Designing a nanobody against an acyl carrier protein

The target is an acyl carrier protein from Actinomycetes: MASIPQLGALEIAPLARDAWTEVLGHDRFTDQDFFFSVGGNSLAAIRLMRLLGGQLGVRLPVRMLFEQQSVELLAETAAAHLRELAVEDGAEPSQVQEEQAR

Our starting nanobody, numbered sequentially along the chain, is: EVQLVESGGGLVQAGGSLRLSCVASGITVESAFLAWYRQPPGNERDWVATIDSVGILYADSVKGRFTVSRDNAKNTLYLQMNSLEPEDTATYYCWDVRRNIWGQGTLVTVSS

In silico complex, binder last:
Amino acid sequence: MASIPQLGALEIAPLARDAWTEVLGHDRFTDQDFFFSVGGNSLAAIRLMRLLGGQLGVRLPVRMLFEQQSVELLAETAAAHLRELAVEDGAEPSQVQEEQAR
Amino acid sequence: EVQLVESGGGLVQAGGSLRLSCVASGITVESAFLAWYRQPPGNERDWVATIDSVGILYADSVKGRFTVSRDNAKNTLYLQMNSLEPEDTATYYCWDVRRNIWGQGTLVTVSS
């Protein structure tokens, strides 16, 4: 099974919420709160993107969270990332390296 | 009360180096959760690097070329930028992540 899932932001948001709760150790936030304003730190950010990426079956660069800091924005950006990977047929190492590098 | 003041920006040729400073008051840089961001002309603000008590993270586009450090005696955060490229042209901002306080920015222009 090598297919990348075609999840939209609506399906990803609850997964992101659960990952935030697990990494932060609490659920006192809204989808519009910024991760770092509700207790996140740099280690928690790495753990979050690893956990969410694992649930989605892809690698998610930590840069996404530093630039799209809320559950809502992260879900939208992750959905777009999955669509991009599906068009390019699998996780291209050069694309992953380029996005991670920038 | 809390203020962040960036300096050290300027015009530099590609391949050159520049060190930016962020002088803080009202907080202690040693224990702060601070970040460098940059905004290229006409574009969105991009993350460059983050430093907190756990460690230092860099955007992959700058890793190996940029180095963050602190001088606790001067309560100052530094960004050492080496091997500069025209794509590094931007206004660079220091940000106190917890307090959501930004400095005024310092412009870096890298010419070819």

Every structure and outcome here comes from computer prediction, with no laboratory measurement behind it.

We begin with Asp52Gly/Val97Arg. The binder's Asp52, in CDR2, hydrogen-bonds to both the backbone and side chain of target Ser42, while Val97, in CDR3, rests against target Phe36. The modelled interaction gets much weaker, and the complex cannot be placed reliably. Glycine gives up those hydrogen bonds and arginine brings a charge to an aromatic surface, so either could be responsible.

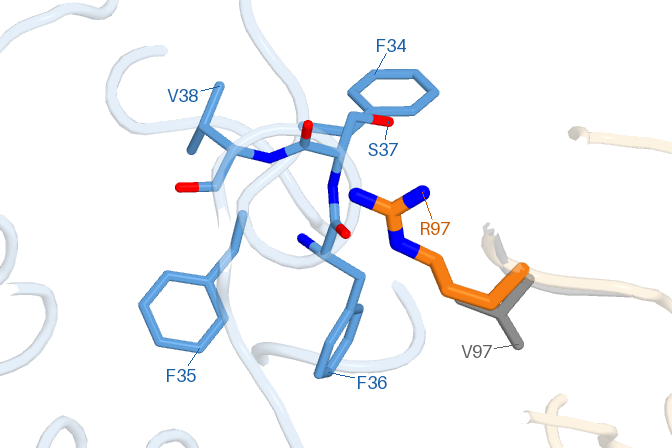
Val97Arg near target Phe34, Phe36 and Ser37, overlaid on the earlier pose, with the old side chain gray, the new one orange and the target blue. These views use one predicted model apiece and draw its polar contacts as dashes; the discussion ignores those that don't recur across predictions.

Back at the starting baseline, take Asp52Thr/Gly55Thr. Asp52 holds target Ser42, which Gly55, also in CDR2, only grazes. This pair is predicted to weaken binding greatly, leaving no dependable pose. Threonine can hydrogen-bond, but it probably cannot reproduce the reach and charge of aspartate.

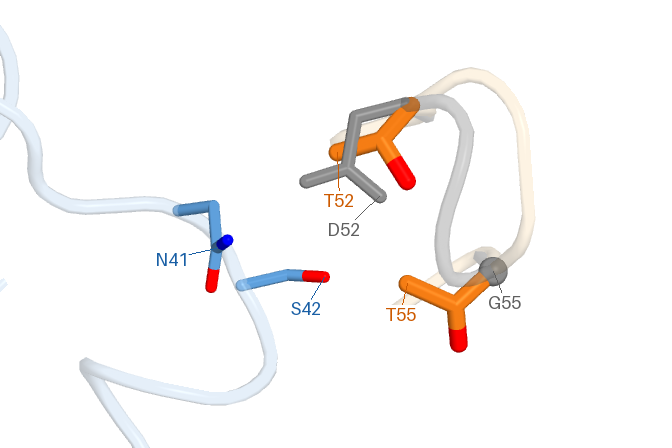
Asp52Thr/Gly55Thr beside target Asn41 and Ser42, overlaid on the earlier pose.

Now consider Val54Tyr/Val97Leu. Val54, in CDR2, lies against target Asn41 and Leu43, and Val97 against target Phe36. The modelled interaction gets much stronger, and this becomes our baseline. Tyr54 keeps the same partners, Leu97 reaches target Phe66 as well as Phe36, and the binder's framework Tyr37 gains a hydrogen bond to target Gln69. Both larger side chains plausibly cover more nonpolar surface.

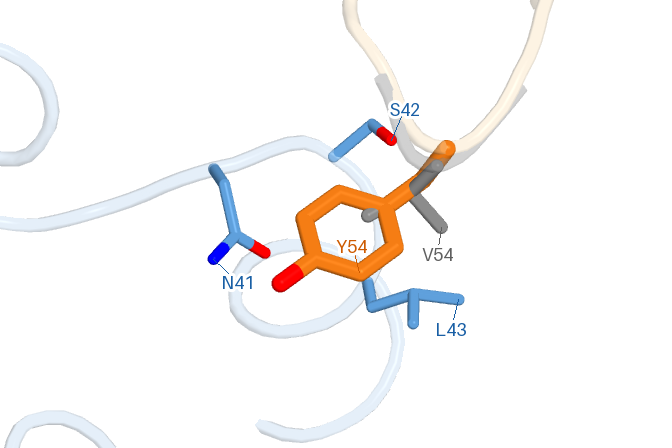
Val54Tyr with target Asn41, Ser42 and Leu43.

From there we try Thr50Ser/Leu97Ala. Thr50, in CDR2, touches target Phe66, and Leu97 spans Phe36 and Phe66. The combination is predicted to strengthen binding, so we carry both mutations forward. Ser50 still meets Phe66, while Ala97 keeps only Phe36. The binder's Phe33 now reaches Phe66, and its Trp95 contacts target Gln69 as the Tyr37 bond to that residue disappears. Smaller side chains may let the surfaces settle differently.

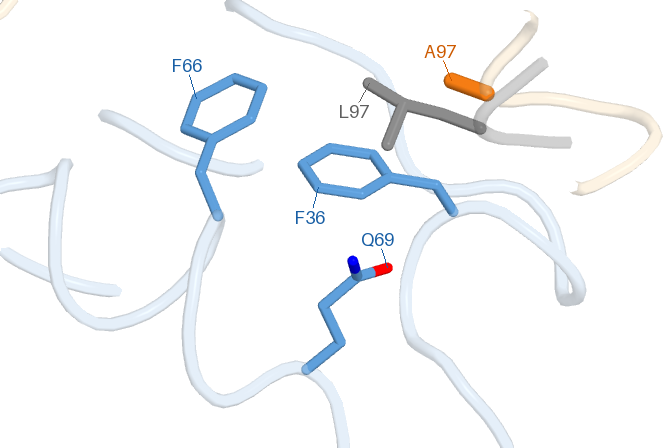
Leu97Ala with target Phe36, Phe66 and Gln69.

What about Phe33His/Ser50Arg? Phe33, in CDR1, sits among target Phe36, Asn41, Ser42 and Phe66, and Ser50 adjoins that same Phe66. Predicted binding weakens sharply, and no trustworthy arrangement emerges. A more polar ring and a long, charged side chain both seem poorly suited to this snug, aromatic patch.

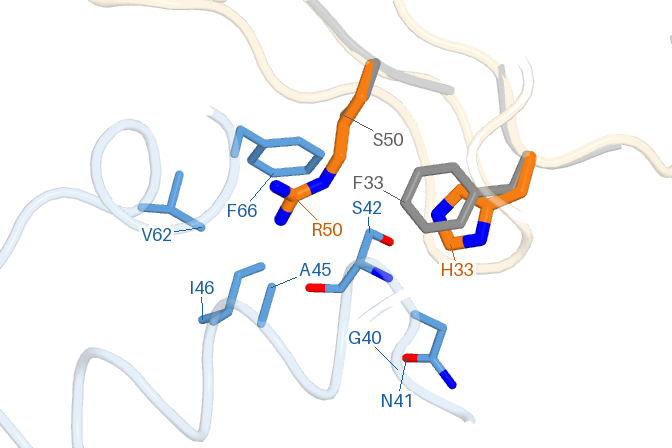
Phe33His/Ser50Arg near target Asn41, Ser42 and Phe66, overlaid on the earlier pose.

Next is Asp52Asn/Tyr54Met. Asp52 is hydrogen-bonded to target Ser42, and Tyr54 covers target Asn41 and Leu43. The modelled interaction gets far weaker, with the binder's position left uncertain. Asparagine is nearly the shape of aspartate, so the charge may matter, although losing the tyrosine ring could also account for this.

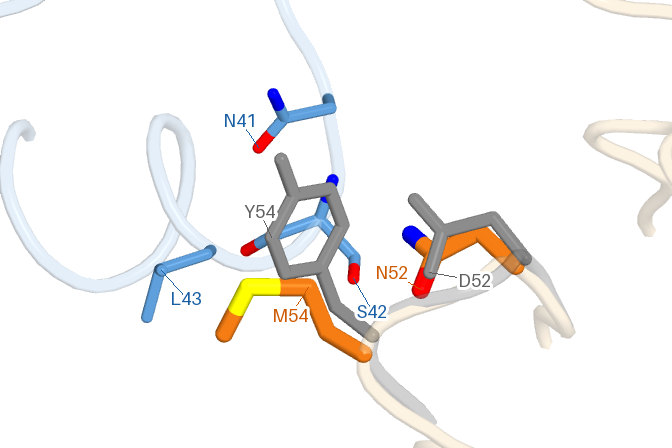
Asp52Asn/Tyr54Met beside target Asn41, Ser42 and Leu43, overlaid on the earlier pose.

Phe33Pro/Asp52Phe replaces the ring beside target Phe36 and Phe66 and the acid that holds target Ser42. It is predicted to weaken binding severely, and again we have no credible pose. Proline constrains the backbone and offers little reach, while a phenyl ring cannot replace aspartate's hydrogen bonds. Both are likely costs.

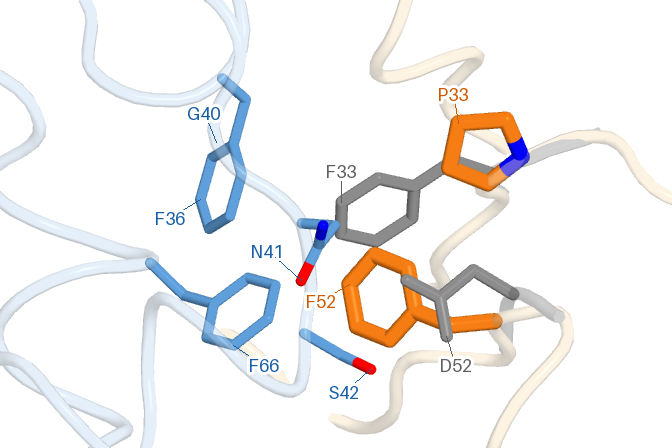
Phe33Pro/Asp52Phe near target Phe36, Ser42 and Phe66, overlaid on the earlier pose.

In Phe33Trp/Tyr54Val, we enlarge the ring that meets target Phe36, Asn41, Ser42 and Phe66, and shrink the residue over target Asn41 and Leu43. The modelled interaction gets much weaker. Trp33 trades Ser42 for target Gly40, Val54 loses Leu43, and the binder's Leu57 picks up Ser42. The bigger ring may fit awkwardly, and valine probably covers too little.

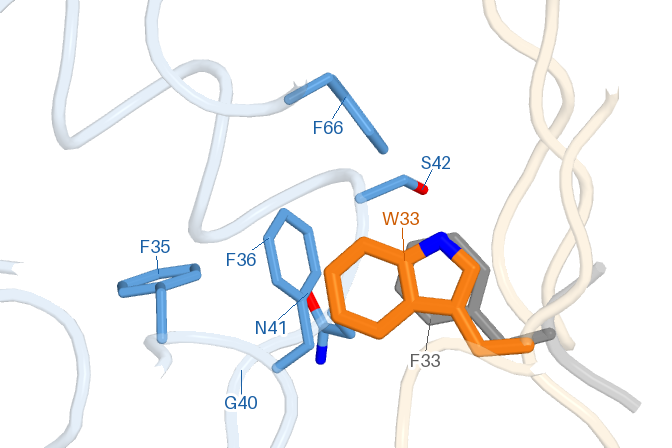
Phe33Trp among target Phe36, Gly40, Asn41, Ser42 and Phe66.

Let's turn to Gly55Arg/Arg98Trp. Gly55 just brushes target Ser42, and Arg98, in CDR3, has only a light touch on target Phe36 and Ser37. Predicted binding is essentially unchanged, so the baseline stays. The pose shifts, with Arg55 lying against target Ser42 and Leu43, and Trp98 skimming Phe36, Ser37 and Gly40. These positions seem to have room for bulk, though a gain at one could mask a loss at the other.

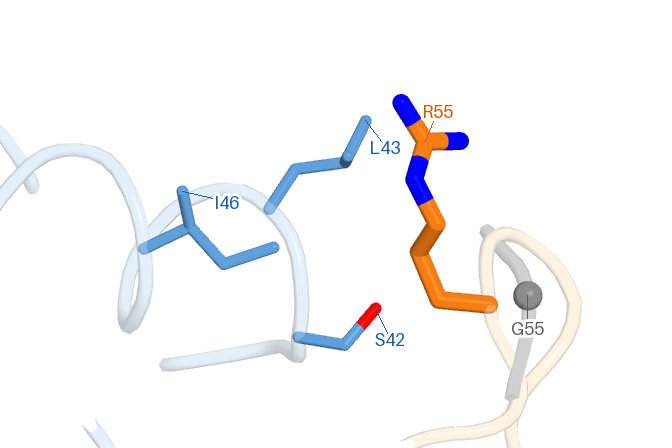
Gly55Arg with target Ser42, Leu43 and Ile46.

With Asp52Tyr/Arg98Lys, we change the hydrogen-bonding partner of target Ser42 and the residue skirting target Phe36 and Ser37. The prediction is for much weaker binding, without a reliable complex. Lysine preserves the charge, so suspicion falls on position 52, where glycine, threonine, asparagine and phenylalanine have accompanied the same result. Each, however, came with a second mutation.

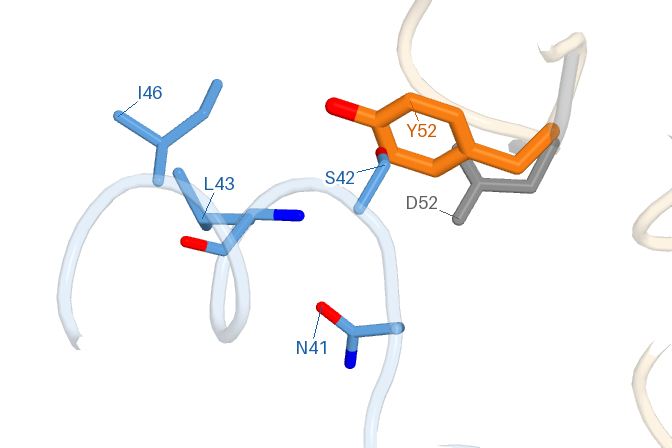
Asp52Tyr near target Asn41, Ser42, Leu43 and Ile46, overlaid on the earlier pose.

Phe33Gly/Tyr54Gly removes two rings, one beside target Phe36 and Phe66, the other over target Asn41 and Leu43. The modelled interaction gets weaker. Gly33 makes no lasting contact, and Gly54 only grazes the target. Meanwhile, the binder's Ser50 hydrogen-bonds to target Ser42, its Ser53 does so to Asn41, and its Asp52 touches Asn41. These new contacts may explain why the loss isn't larger.

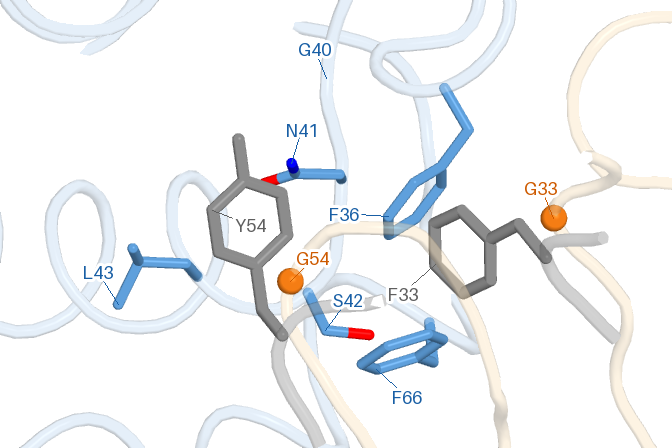
Phe33Gly/Tyr54Gly with target Phe36, Asn41, Leu43 and Phe66.

Over in CDR3, we have Ala97Val/Arg98Ile. Ala97 touches target Phe36, and Arg98 lightly meets Phe36 and Ser37. This design is predicted to weaken binding substantially. Val97 keeps Phe36, Ile98 brushes Phe36 and Gly40, and the binder's Tyr37 no longer lies against target Phe66. Adjacent beta-branched residues might distort the loop, but the contacts explain little of so large a drop.

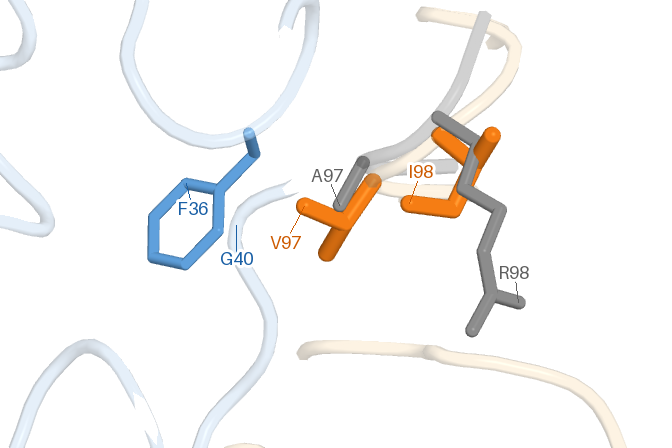
Ala97Val/Arg98Ile with target Phe36 and Gly40.

Now take Phe33Tyr/Arg98Lys. Phe33 nestles among target Phe36, Asn41, Ser42 and Phe66, with Arg98 at the edge of Phe36 and Ser37. The modelled interaction gets far weaker. Yet Tyr33 keeps the same neighbors, the Lys98 backbone hydrogen-bonds to target Ser37, and the binder's Leu57 gains target Ser42. The contacts don't account for this, though burying the added hydroxyl could be costly.

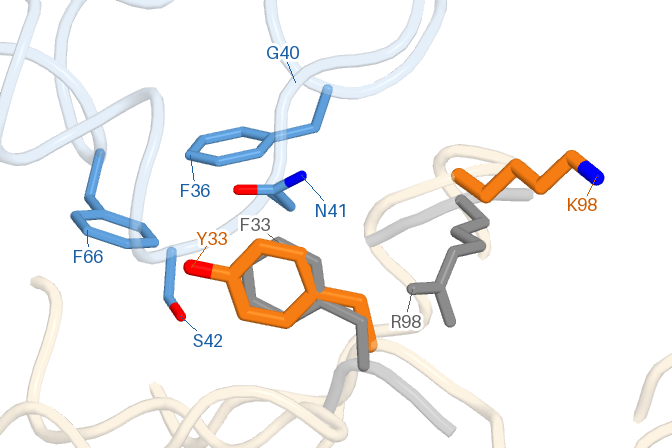
Phe33Tyr/Arg98Lys with target Phe36, Asn41, Ser42 and Phe66.

Phe33Trp/Ser50Asn changes two residues that share target Phe66. Here predicted binding weakens greatly. Asn50 still meets Phe66 and the binder's Leu57 gains target Ser42, but Trp33 retains only target Asn41, losing Phe36, Ser42 and Phe66. Enlarging both residues probably crowds the ring away from its aromatic partners.

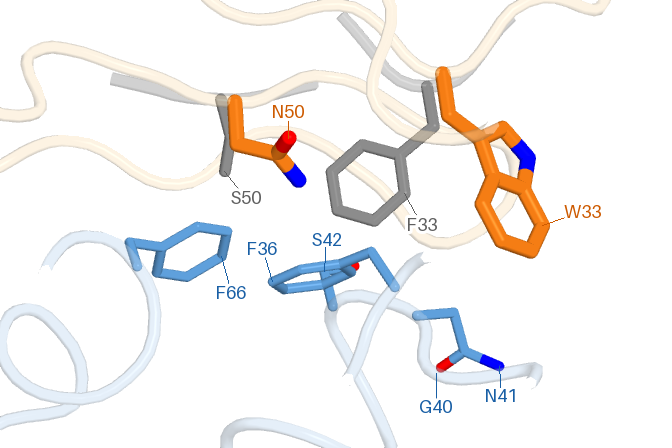
Phe33Trp/Ser50Asn with target Phe36, Asn41, Ser42 and Phe66.

Ser50Thr/Tyr54Val restores two starting residues, where serine touches target Phe66 and tyrosine covers target Asn41 and Leu43. The modelled interaction gets much weaker. Thr50 keeps Phe66, but Val54 holds only Leu43. The binder's Phe33 loses Phe66, and its Asp52 sits less closely against target Ser42. Binder Leu57 gains Ser42 and Arg98 bonds to the target's Gly40 backbone, apparently too little to offset the looser fit.

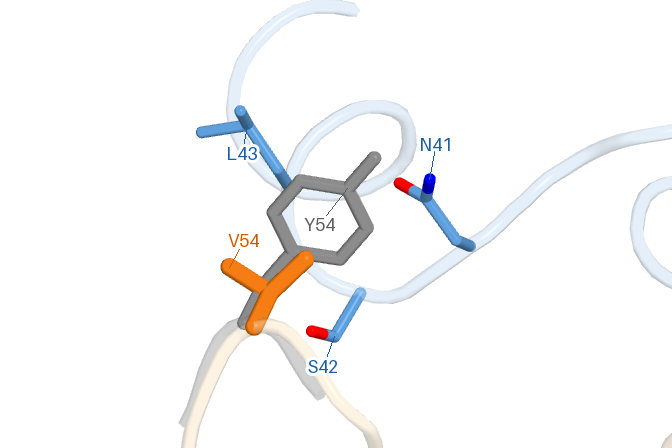
Tyr54Val beside target Asn41, Ser42 and Leu43.

We move on to Ser50Gly/Asn100Val. Ser50 contacts target Phe66, while Asn100, in CDR3, hardly reaches target Phe34. The pair is predicted to weaken binding. Val100 does settle against Phe34, and the binder's Leu57 gains target Ser42, but Gly50 has no persistent contact. A gap beside Phe66 may cost more than those additions return.

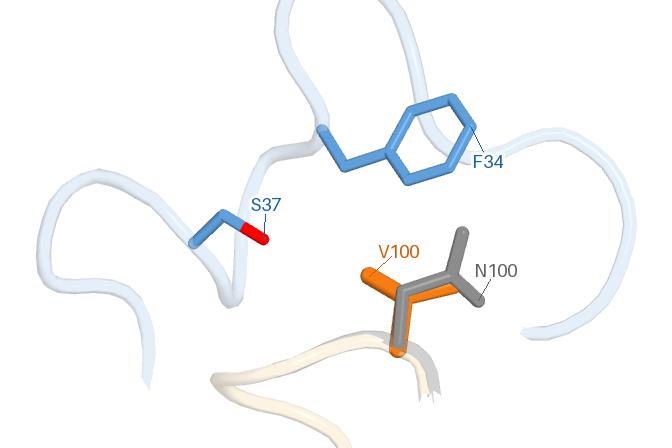
Asn100Val near target Phe34 and Ser37, with the old binder overlaid on the new pose.

In Tyr54Val/Asn100Asp, we replace the ring over target Asn41 and Leu43 and the amide that grazes target Phe34. The modelled interaction gets a great deal weaker. Asp100 meets Phe34, but Val54 merely skims the target. The binder's Asp52 loosens against target Ser42, and its Leu57 exchanges target Ile46 for Ser42. Every return to valine so far accompanies a large loss, which suggests the tyrosine matters.

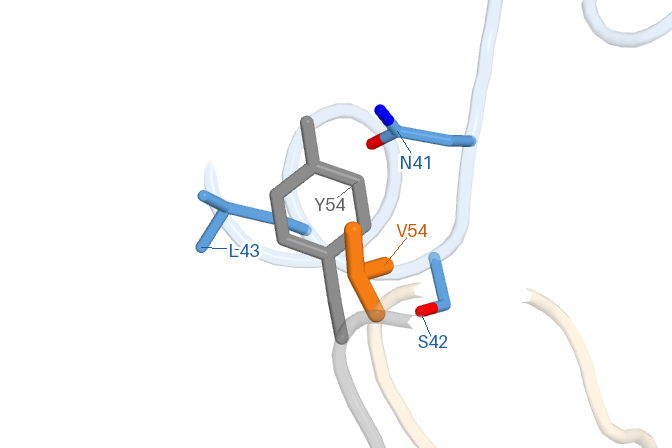
Tyr54Val with target Asn41, Ser42 and Leu43.

Consider Ser50Arg/Leu57Asp. Ser50 touches target Phe66, and Leu57, in CDR2, bridges target Ile46 and Phe66. Binding is predicted to weaken drastically, and the partners find no convincing fit. Both mutations put charges against a hydrophobic surface, where shedding their surrounding water is likely to be expensive.

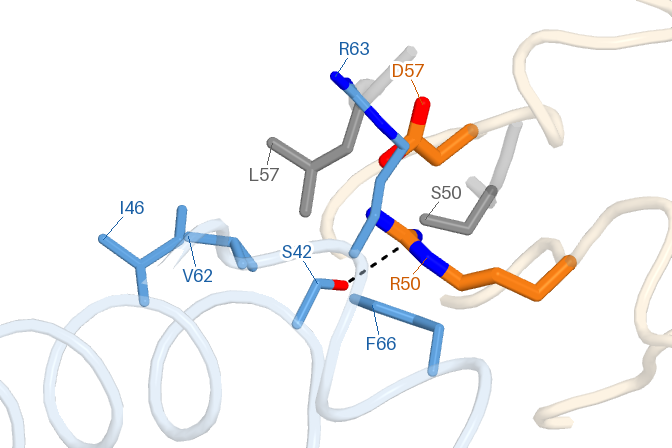
Ser50Arg/Leu57Asp near target Ile46, Val62 and Phe66, overlaid on the earlier pose.

Then we have Gly55Leu/Ala97Leu. Gly55 scarcely touches target Ser42, and Ala97 contacts target Phe36. The modelled interaction gets stronger, and we adopt this as the baseline. Leu55 lies against target Ser42 and Leu43, and Leu97 again spans Phe36 and Phe66. The binder's Tyr37 regains its hydrogen bond to target Gln69 as Trp95 lets go, and the Arg98 backbone bonds to target Ser37. Added hydrophobic coverage is the likely reason. Since removing Leu97 was also part of an improvement, we can't credit it individually.

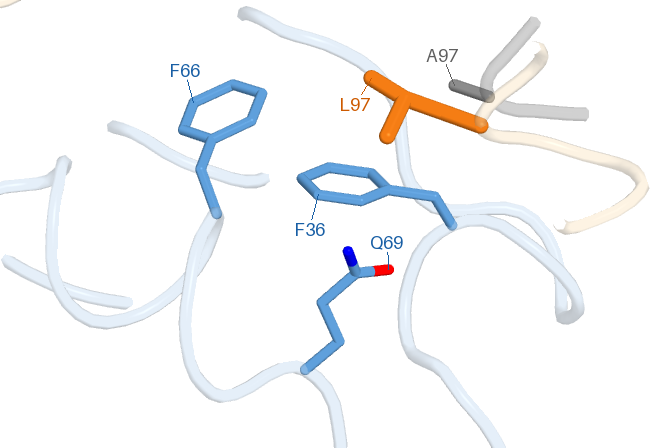
Ala97Leu with target Phe36, Phe66 and Gln69.

That design is the best overall, with a confidently modelled interface and much stronger predicted binding than the start. It carries Thr50Ser/Val54Tyr/Gly55Leu/Val97Leu, and its sequence is: EVQLVESGGGLVQAGGSLRLSCVASGITVESAFLAWYRQPPGNERDWVASIDSYLILYADSVKGRFTVSRDNAKNTLYLQMNSLEPEDTATYYCWDLRRNIWGQGTLVTVSS

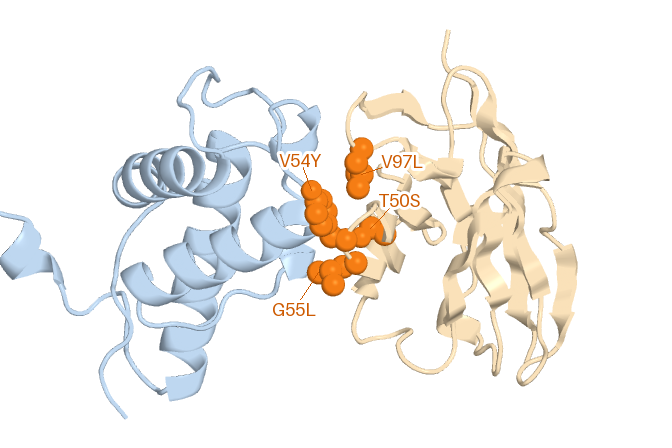
The whole final complex, with the target pale blue, the binder pale orange and the side chains that differ from the start as orange spheres.

So what does this target want? The predictions favor a close, mostly hydrophobic fit around its Phe36 and Phe66. On the binder, that means phenylalanine at 33, a small serine at 50, and leucine at 57 reaching target Ile46. At 97, leucine and alanine both appear in improved designs. The binder's framework contributes too, though we never varied it: Tyr37 hydrogen-bonds to the target's Phe66 backbone and Gln69, and Trp47 lies along target Val62, Arg63, Phe66 and Glu67.

Around target Asn41, Ser42 and Leu43, the predictions favor aspartate at binder position 52 for its hydrogen bonds, with tyrosine at 54 and leucine at 55 covering the neighboring surface. Binder positions 98 and 100 look more peripheral, but no design replacing Arg98 or Asn100 comes out ahead.

The predictions argue against replacing the binder's Asp52 or Phe33, even with close relatives, against shrinking its Tyr54, and against bringing charges to the aromatic patch from positions 50, 57 or 97. Because the mutations always come in pairs, these preferences remain inferences from the pattern across designs.